How changes in a nanobody play out against an Actinomycetes pirin-like protein

The target is a pirin-like protein from Actinomycetes; the sequence shown may be one domain of it.

Target sequence: MHGARLRPGATVSLPCAPFLHLFVAYGRLTLEGGGELADGDAVRFTDADARGLTANEPSEVLIWEMHAKLGDSAT

Starting nanobody, numbered sequentially along the chain: QVQLQESGGGLVQAGGSLRLSCAKSGRSLSDYATGWFRQAPGKEREFVAAIDPSGLLTNYADSVKGRFTILRDKGMNTAYLQMNSLEPEDTAVYYCAADSWFDYDSDNWDFWGQGTQVTVSS

In silico complex, binder last:
């Protein structure tokens, strides 16, 4: 599985999910309502909305959903 | 070599729905974003929708948000464009495209289908 590759100016919408993780492999992006993200930054969302993510430079991001809270899987 | 083939176009009344399909053949496109573009007579080709390789990230042109949905199947062999609440302004040839980069600029997409005509009558 490869990350999403975004050219400068490309905008995508994040999915709605109870838990969502975003990792910036490289690049520079603006997260709607969350400021700028760059190489190696990670964001964890709870109750994620379809907010925008815009690449300011060529960027690759990894994104995945989780359906359980950290700690719940310990049982 | 990679080939894309659209299907599902046709004539529909305003307010109706169509689902377009984009089938791939050739090498795996699991690493490719899939996009839909359209071109009406006398106009430039414009971006409609795209979905990233993971299937989680999408973008839609403002003119189609809330009416069109881009989807793909589990095997990543076929992408779909579900078009609801169609308007005469949606009349165009619709093209699917694939590229390793997500972009709204048609000049930056490597692989293209032949196009399928969608005609929305009033």
């Amino acid at each position: 599985m490869h990350g999403a590759r975004l050219r400068p100016g490309a905008t995508v919408s994040l999915p709605c999910a109870p838990f969502l993780h975003l990792f910036v492999a490289y690049g520079r992006l603006t997260l709607e309502g969350g400021g700028e993200l760059a190489d190696g930054d990670a964001v964890r969302f709870t109750d994620a909305d379809a907010r925008g993510l815009t690449a300011n430079e060529p960027s690759e991001v990894l994104i995945w959903e989780m359906h359980a809270k950290l700690g719940d899987s310990a049982t | 070599q990679v080939q894309l083939q659209e299907s599902g176009g046709g004539l529909v009344q305003a307010g109706g729905s169509l689902r377009l399909s984009c089938a791939k053949s050739g090498r795996s496109l699991s690493d490719y974003a899939t996009g839909w573009f359209r071109q009406a007579p006398g106009k430039e080709r414009e971006f409609v929708a795209a979905i990233d390789p993971s299937g989680l990230l999408t973008n839609y042109a403002d003119s189609v948000k809330g009416r069109f949905t881009i989807l793909r199947d589990k095997g990543m062999n076929t992408a779909y464009l579900q078009m609801n609440s169609l308007e005469p302004e949606d009349t165009a040839v619709y093209y699917c495209a694939a590229d390793s980069w997500f972009d709204y600029d048609s000049d930056n997409w490597d692989f293209w289908g032949q196009g399928t005509q969608v005609t929305v009558s009033s």

Every structure and binding outcome described here is computed, not measured in a laboratory.

True or false: together, aspartate 52 to serine, tryptophan 101 to alanine and asparagine 108 to glycine would boost the binder's predicted affinity for the target.

Result: False; predicted affinity falls by a wide margin, and the starting design stays the parent. In the parent, Asp52 in CDR2 rests against the target's Ala4. In CDR3, Trp101 covers the target's Arg5, Leu6, Arg7 and Pro58, while Asn108 touches Arg7. The candidate's new contacts cannot be read with confidence. All three mutations shorten a side chain, so lost contact surface is a likely cause, but the trio cannot say which loss matters most.

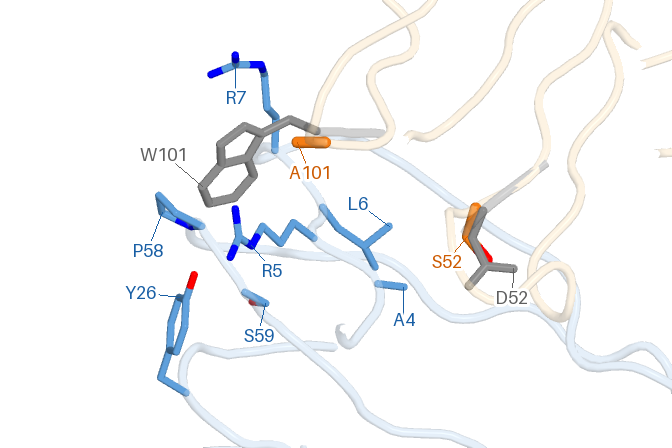
Tryptophan 101 to alanine and aspartate 52 to serine, old side chains gray and new ones orange, laid onto the parent's pose near the target's Arg5, Leu6, Arg7 and Pro58 in blue. The close-ups each come from a single predicted structure, whose polar contacts are dashed; some don't hold up in repeat predictions, and the text doesn't count them.

Does the aspartate 52 to methionine candidate bind the target less well than the parent, as modelled?

Result: Yes, far less well, so Asp52 stays. This CDR2 residue sits against the target's Ala4, a small strand residue. Methionine is longer and uncharged, and the model gives no dependable placement for it. Losing the negative charge may matter, but the one recorded contact, with an alanine, does not explain so large a drop.

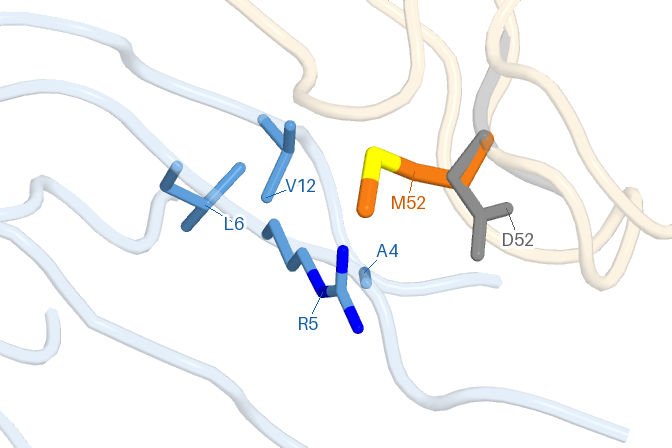
Aspartate 52 to methionine, laid onto the parent's pose, with the target's Ala4, Arg5, Leu6 and Val12.

Verdict on tyrosine 104 to glutamine?

Result: Beneficial, with a large predicted gain; this candidate becomes the parent. Tyr104, in CDR3, makes only slight contact with the target's Gly9 and Ala10. Gln104 lies against Ala10 and Thr11, and its side chain hydrogen-bonds to the backbone of Thr11. A plausible reason is that glutamine's polar amide suits this exposed strand backbone better than tyrosine's bulky ring.

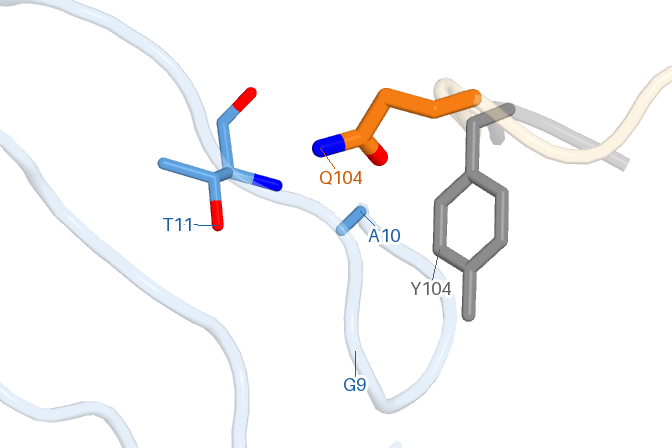
Tyrosine 104 to glutamine beside the target's Gly9, Ala10 and Thr11.

If threonine 58 to serine were adopted, would it be worth keeping for binding purposes?

Result: No, predicted binding declines with it, and threonine remains. Residue 58 is in CDR2, where its backbone hydrogen-bonds with the backbone of the target's Ser13. That bond is still present with serine, so the recorded contacts do not explain the decline. Serine lacks threonine's methyl group, and that small loss of bulk may contribute.

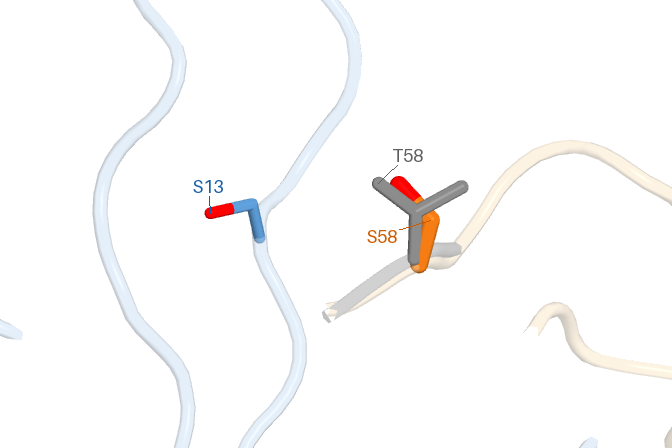
Threonine 58 to serine next to the target's Ser13.

True or false: leucine 57 to glycine, asparagine 59 to tryptophan and aspartate 103 to lysine, made together, would raise predicted affinity.

Result: False; it drops a long way, and the parent is unchanged. Leu57 in CDR2 nestles among the target's Val12, Leu14 and Ile63. Nearby, Asn59 touches Thr11 and hydrogen-bonds to its backbone through its side chain. In CDR3, Asp103 forms a salt bridge with Arg7. None of the replacements has a reliable modelled position. The candidate gives up a greasy side chain, a compact polar one and a favorable charge at once, so the blame cannot be divided.

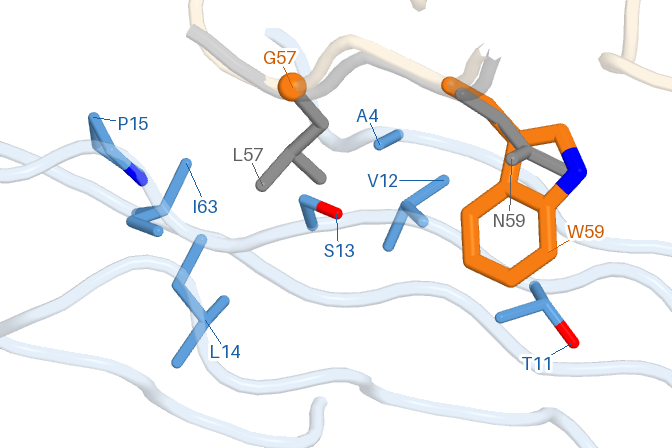
Leucine 57 to glycine and asparagine 59 to tryptophan, laid onto the parent's pose, with the target's Thr11, Val12, Leu14 and Ile63.

Does the glutamine 104 to serine candidate bind the target less well than the parent, by prediction?

Result: Yes, less well, so Gln104 is kept. The parent's glutamine lies along the target's Ala10 and Thr11 and hydrogen-bonds to the Thr11 backbone. Ser104 holds no lasting contact with the target. Serine is polar too, but it is shorter, and probably cannot reach what glutamine reaches.

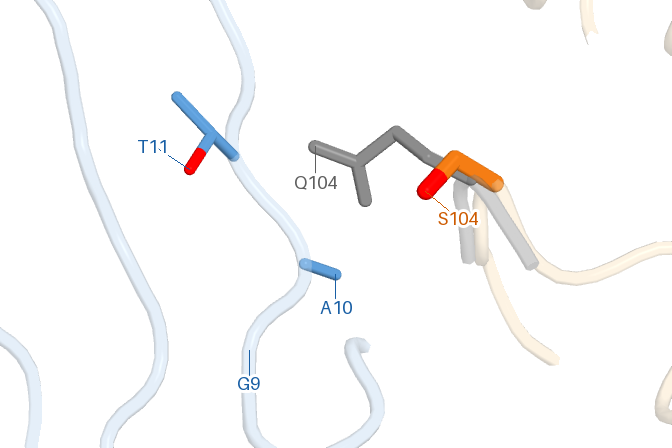
Glutamine 104 to serine by the target's Gly9, Ala10 and Thr11.

Verdict on threonine 34 to valine?

Result: Neutral; predicted affinity is about level, and the parent keeps Thr34. Position 34 belongs to CDR1 and has no steady contact with the target before or after the mutation. Elsewhere, Gln104 gains a side-chain hydrogen bond to the backbone of the target's Gly9, yet this brings no clear predicted benefit. With residue 34 away from the target, a small effect is unsurprising.

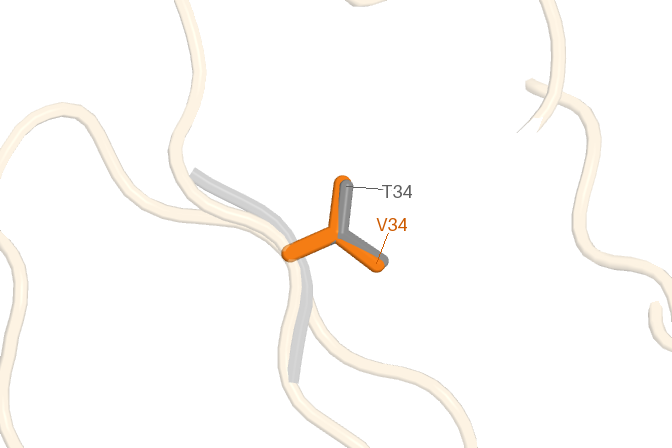
Threonine 34 to valine, with no target residue close enough to be drawn.

If leucine 57 to aspartate, aspartate 99 to serine and phenylalanine 102 to isoleucine were adopted together, would they be worth keeping for binding purposes?

Result: No, predicted binding declines sharply, and none is carried forward. Leu57 occupies the greasy patch formed by the target's Val12, Leu14 and Ile63. In CDR3, Asp99 makes a salt bridge with Arg7, while Phe102 covers Leu6 and Val12 and its backbone bonds with the backbones of Arg5 and Arg7. The new contacts are too uncertain to describe. Placing a charged aspartate among greasy residues is a likely problem, but the other two mutations may share in the loss.

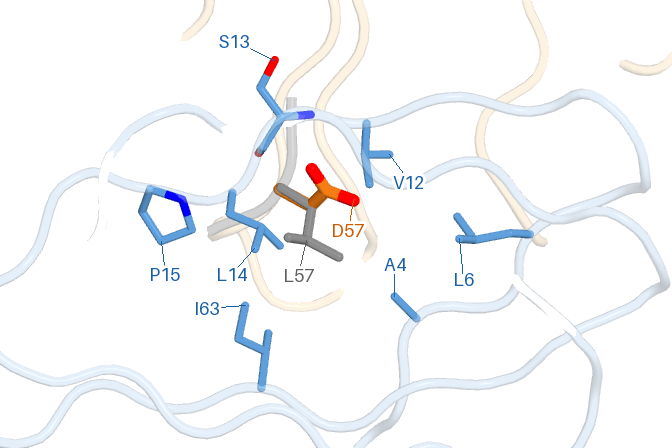
Leucine 57 to aspartate, laid onto the parent's pose, among the target's Val12, Leu14 and Ile63.

True or false: threonine 34 to valine, aspartate 107 to leucine and asparagine 108 to aspartate would together increase predicted affinity.

Result: True, predicted affinity goes up, and all three mutations enter the new parent. The contacts do not show why. Positions 34 and 107 have no steady target contact before or after, and Asp108 loses the touch on the target's Arg7 that Asn108 had. Valine 34 alone left the same parent about level, so the gain probably needs at least one of the CDR3 mutations, at 107 or 108. The trial cannot tell which.

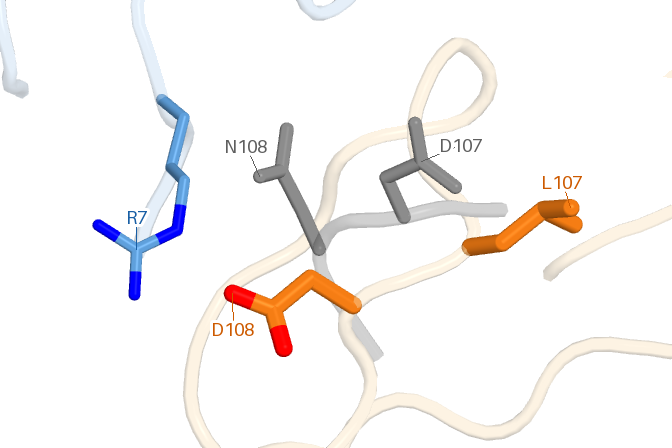
Asparagine 108 to aspartate and aspartate 107 to leucine, with the target's Arg7.

Does the serine 54 to phenylalanine candidate bind the target less well than the parent, as computed?

Result: Yes, far less well, and Ser54 stays. In CDR2, Ser54 makes only marginal contact with the target's Ile63. Phe54 instead lies against His2 and Gly3, so the candidate gains contacts and still falls. The contacts alone do not account for this; a large aromatic ring may simply be too bulky for this spot.

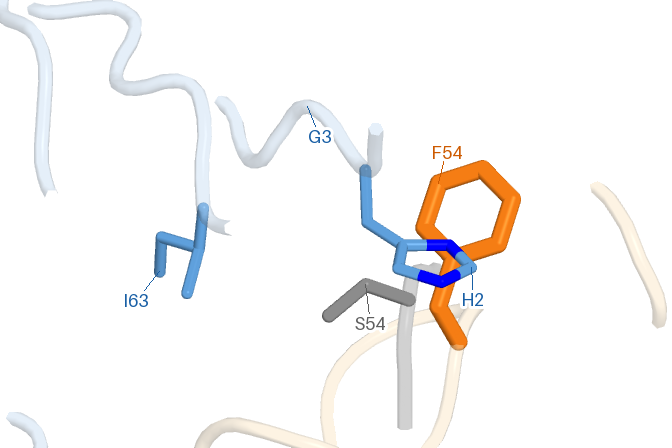
Serine 54 to phenylalanine near the target's His2, Gly3 and Ile63.

Verdict on phenylalanine 102 to glycine?

Result: Detrimental, with a large predicted loss, so the parent keeps Phe102. This CDR3 side chain covers the target's Leu6 and Val12, while the residue's backbone hydrogen-bonds with those of Arg5 and Arg7. Glycine's position is not modelled with confidence. Having no side chain, it cannot supply the ring's greasy contact, which is the likeliest reason for the drop.

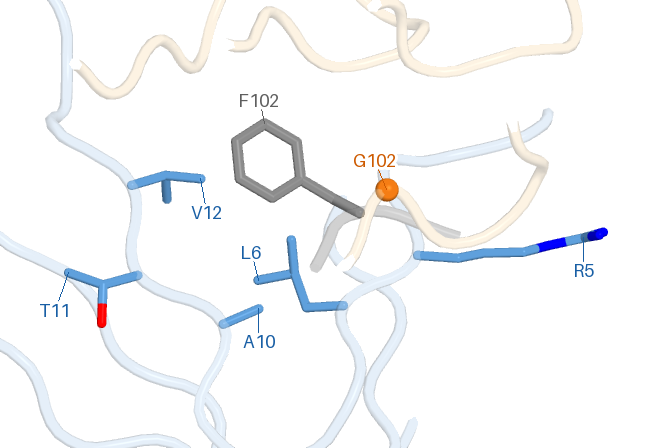
Phenylalanine 102 to glycine, laid onto the parent's pose, beside the target's Arg5, Leu6 and Val12.

If leucine 56 to arginine, leucine 57 to methionine and threonine 58 to alanine were adopted together, would they be worth keeping for binding purposes?

Result: No, predicted binding falls steeply, and the parent's CDR2 is unchanged. Leu56 rests on the target's Pro15, Ile63, Trp64 and Glu65; Leu57 meets Val12, Leu14 and Ile63; and Thr58 pairs backbone to backbone with Ser13. The candidate's own contacts are unclear. A charged arginine is a poor match for the mostly greasy surface under Leu56, though three neighboring mutations cannot be untangled.

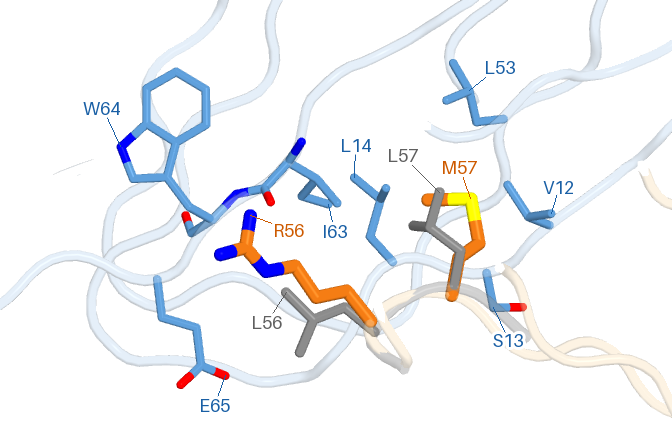
Leucine 57 to methionine and leucine 56 to arginine, laid onto the parent's pose, with the target's Val12, Leu14, Ile63, Trp64 and Glu65.

True or false: leucine 57 to proline, phenylalanine 102 to tyrosine and glutamine 104 to tyrosine would together improve predicted affinity.

Result: False; it goes down by a wide margin, and the parent stands. Leu57 and Phe102 both fill greasy contacts, the first at the target's Val12, Leu14 and Ile63, the second at Leu6 and Val12. Gln104 hydrogen-bonds through its side chain to the backbones of Gly9 and Thr11. The replacements have no trustworthy modelled contacts. Tyrosine 104 restores the starting residue, which glutamine had far surpassed, so it may contribute, but the other two cannot be excluded.

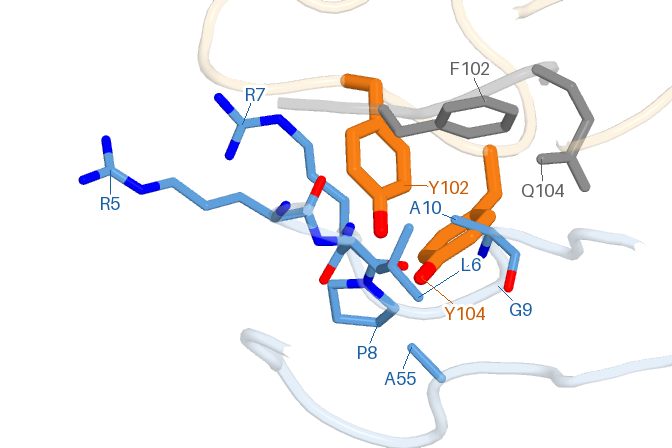
Phenylalanine 102 to tyrosine and glutamine 104 to tyrosine, laid onto the parent's pose, near the target's Arg5, Leu6, Gly9 and Ala10.

Does the threonine 58 to glutamine candidate bind the target less well than the parent, according to the model?

Result: Yes, far less well, so threonine remains. Thr58 contributes a backbone hydrogen bond with the target's Ser13, and whether it survives in this candidate is unclear. Glutamine is longer than threonine, and its extra size may not fit between the binder and this strand.

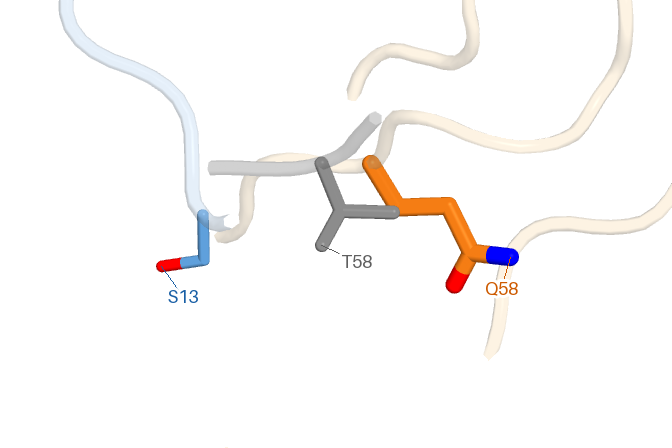
Threonine 58 to glutamine at the target's Ser13.

Verdict on leucine 56 to glutamate?

Result: Detrimental, and heavily so by prediction; Leu56 is retained. The leucine covers the target's Pro15, Ile63, Trp64 and Glu65. Glu56 keeps only the contact with Glu65, another negative charge. Repulsion between the two, along with the lost greasy contact, likely explains the fall.

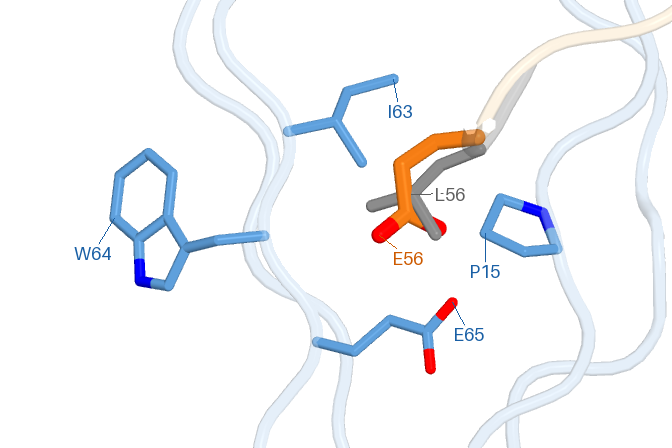
Leucine 56 to glutamate by the target's Pro15, Ile63, Trp64 and Glu65.

If aspartate 103 to arginine were adopted, would it be worth keeping for binding purposes?

Result: No, predicted binding declines greatly with it, and Asp103 stays. In CDR3, the aspartate lies against the target's Arg7. Arg103 touches the same residue but brings a second positive charge, so repulsion probably replaces a favorable pairing of opposite charges.

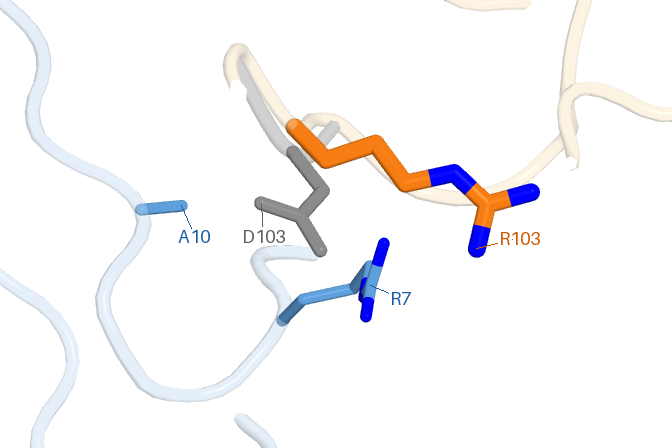
Aspartate 103 to arginine with the target's Arg7 and Ala10.

The overall best is therefore the parent from the valine 34, leucine 107 and aspartate 108 candidate, which also carries glutamine 104. It is predicted to bind far better than the starting design, with moderate confidence in its modelled interface.

Final binder sequence: QVQLQESGGGLVQAGGSLRLSCAKSGRSLSDYAVGWFRQAPGKEREFVAAIDPSGLLTNYADSVKGRFTILRDKGMNTAYLQMNSLEPEDTAVYYCAADSWFDQDSLDWDFWGQGTQVTVSS

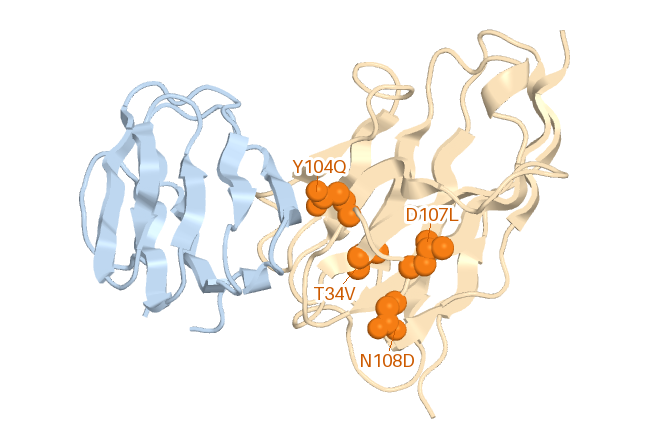
The whole final complex, target pale blue and binder pale orange, with the side chains that differ from the start shown as orange spheres.

What does this target want from a binder? The predictions favor greasy side chains at three positions. Leu56 suits the surface around Pro15, Ile63 and Trp64, where glutamate alone fails badly. Phe102 suits Leu6 and Val12, where glycine alone does the same. Leu57 suits Val12, Leu14 and Ile63, although it was only ever changed alongside other residues. Trp101 also covers a broad area, but its importance is likewise untested alone.

Along the target's Gly9 to Thr11 strand, the predictions favor a polar side chain with reach: glutamine 104 outdoes both tyrosine and serine. Asn59 appears to play a similar role at Thr11, with less certainty. Near Arg7, a negative charge at 103 is favored and a positive one is best avoided. Asp52 and Thr58 are best left alone, since every replacement tried did worse, even where the contacts give no clear reason. At 54, a bulky aromatic is best avoided, because added contacts do not guarantee better predicted binding. The gain that came with the mutations at 34, 107 and 108 belongs to the set, not to any one of them.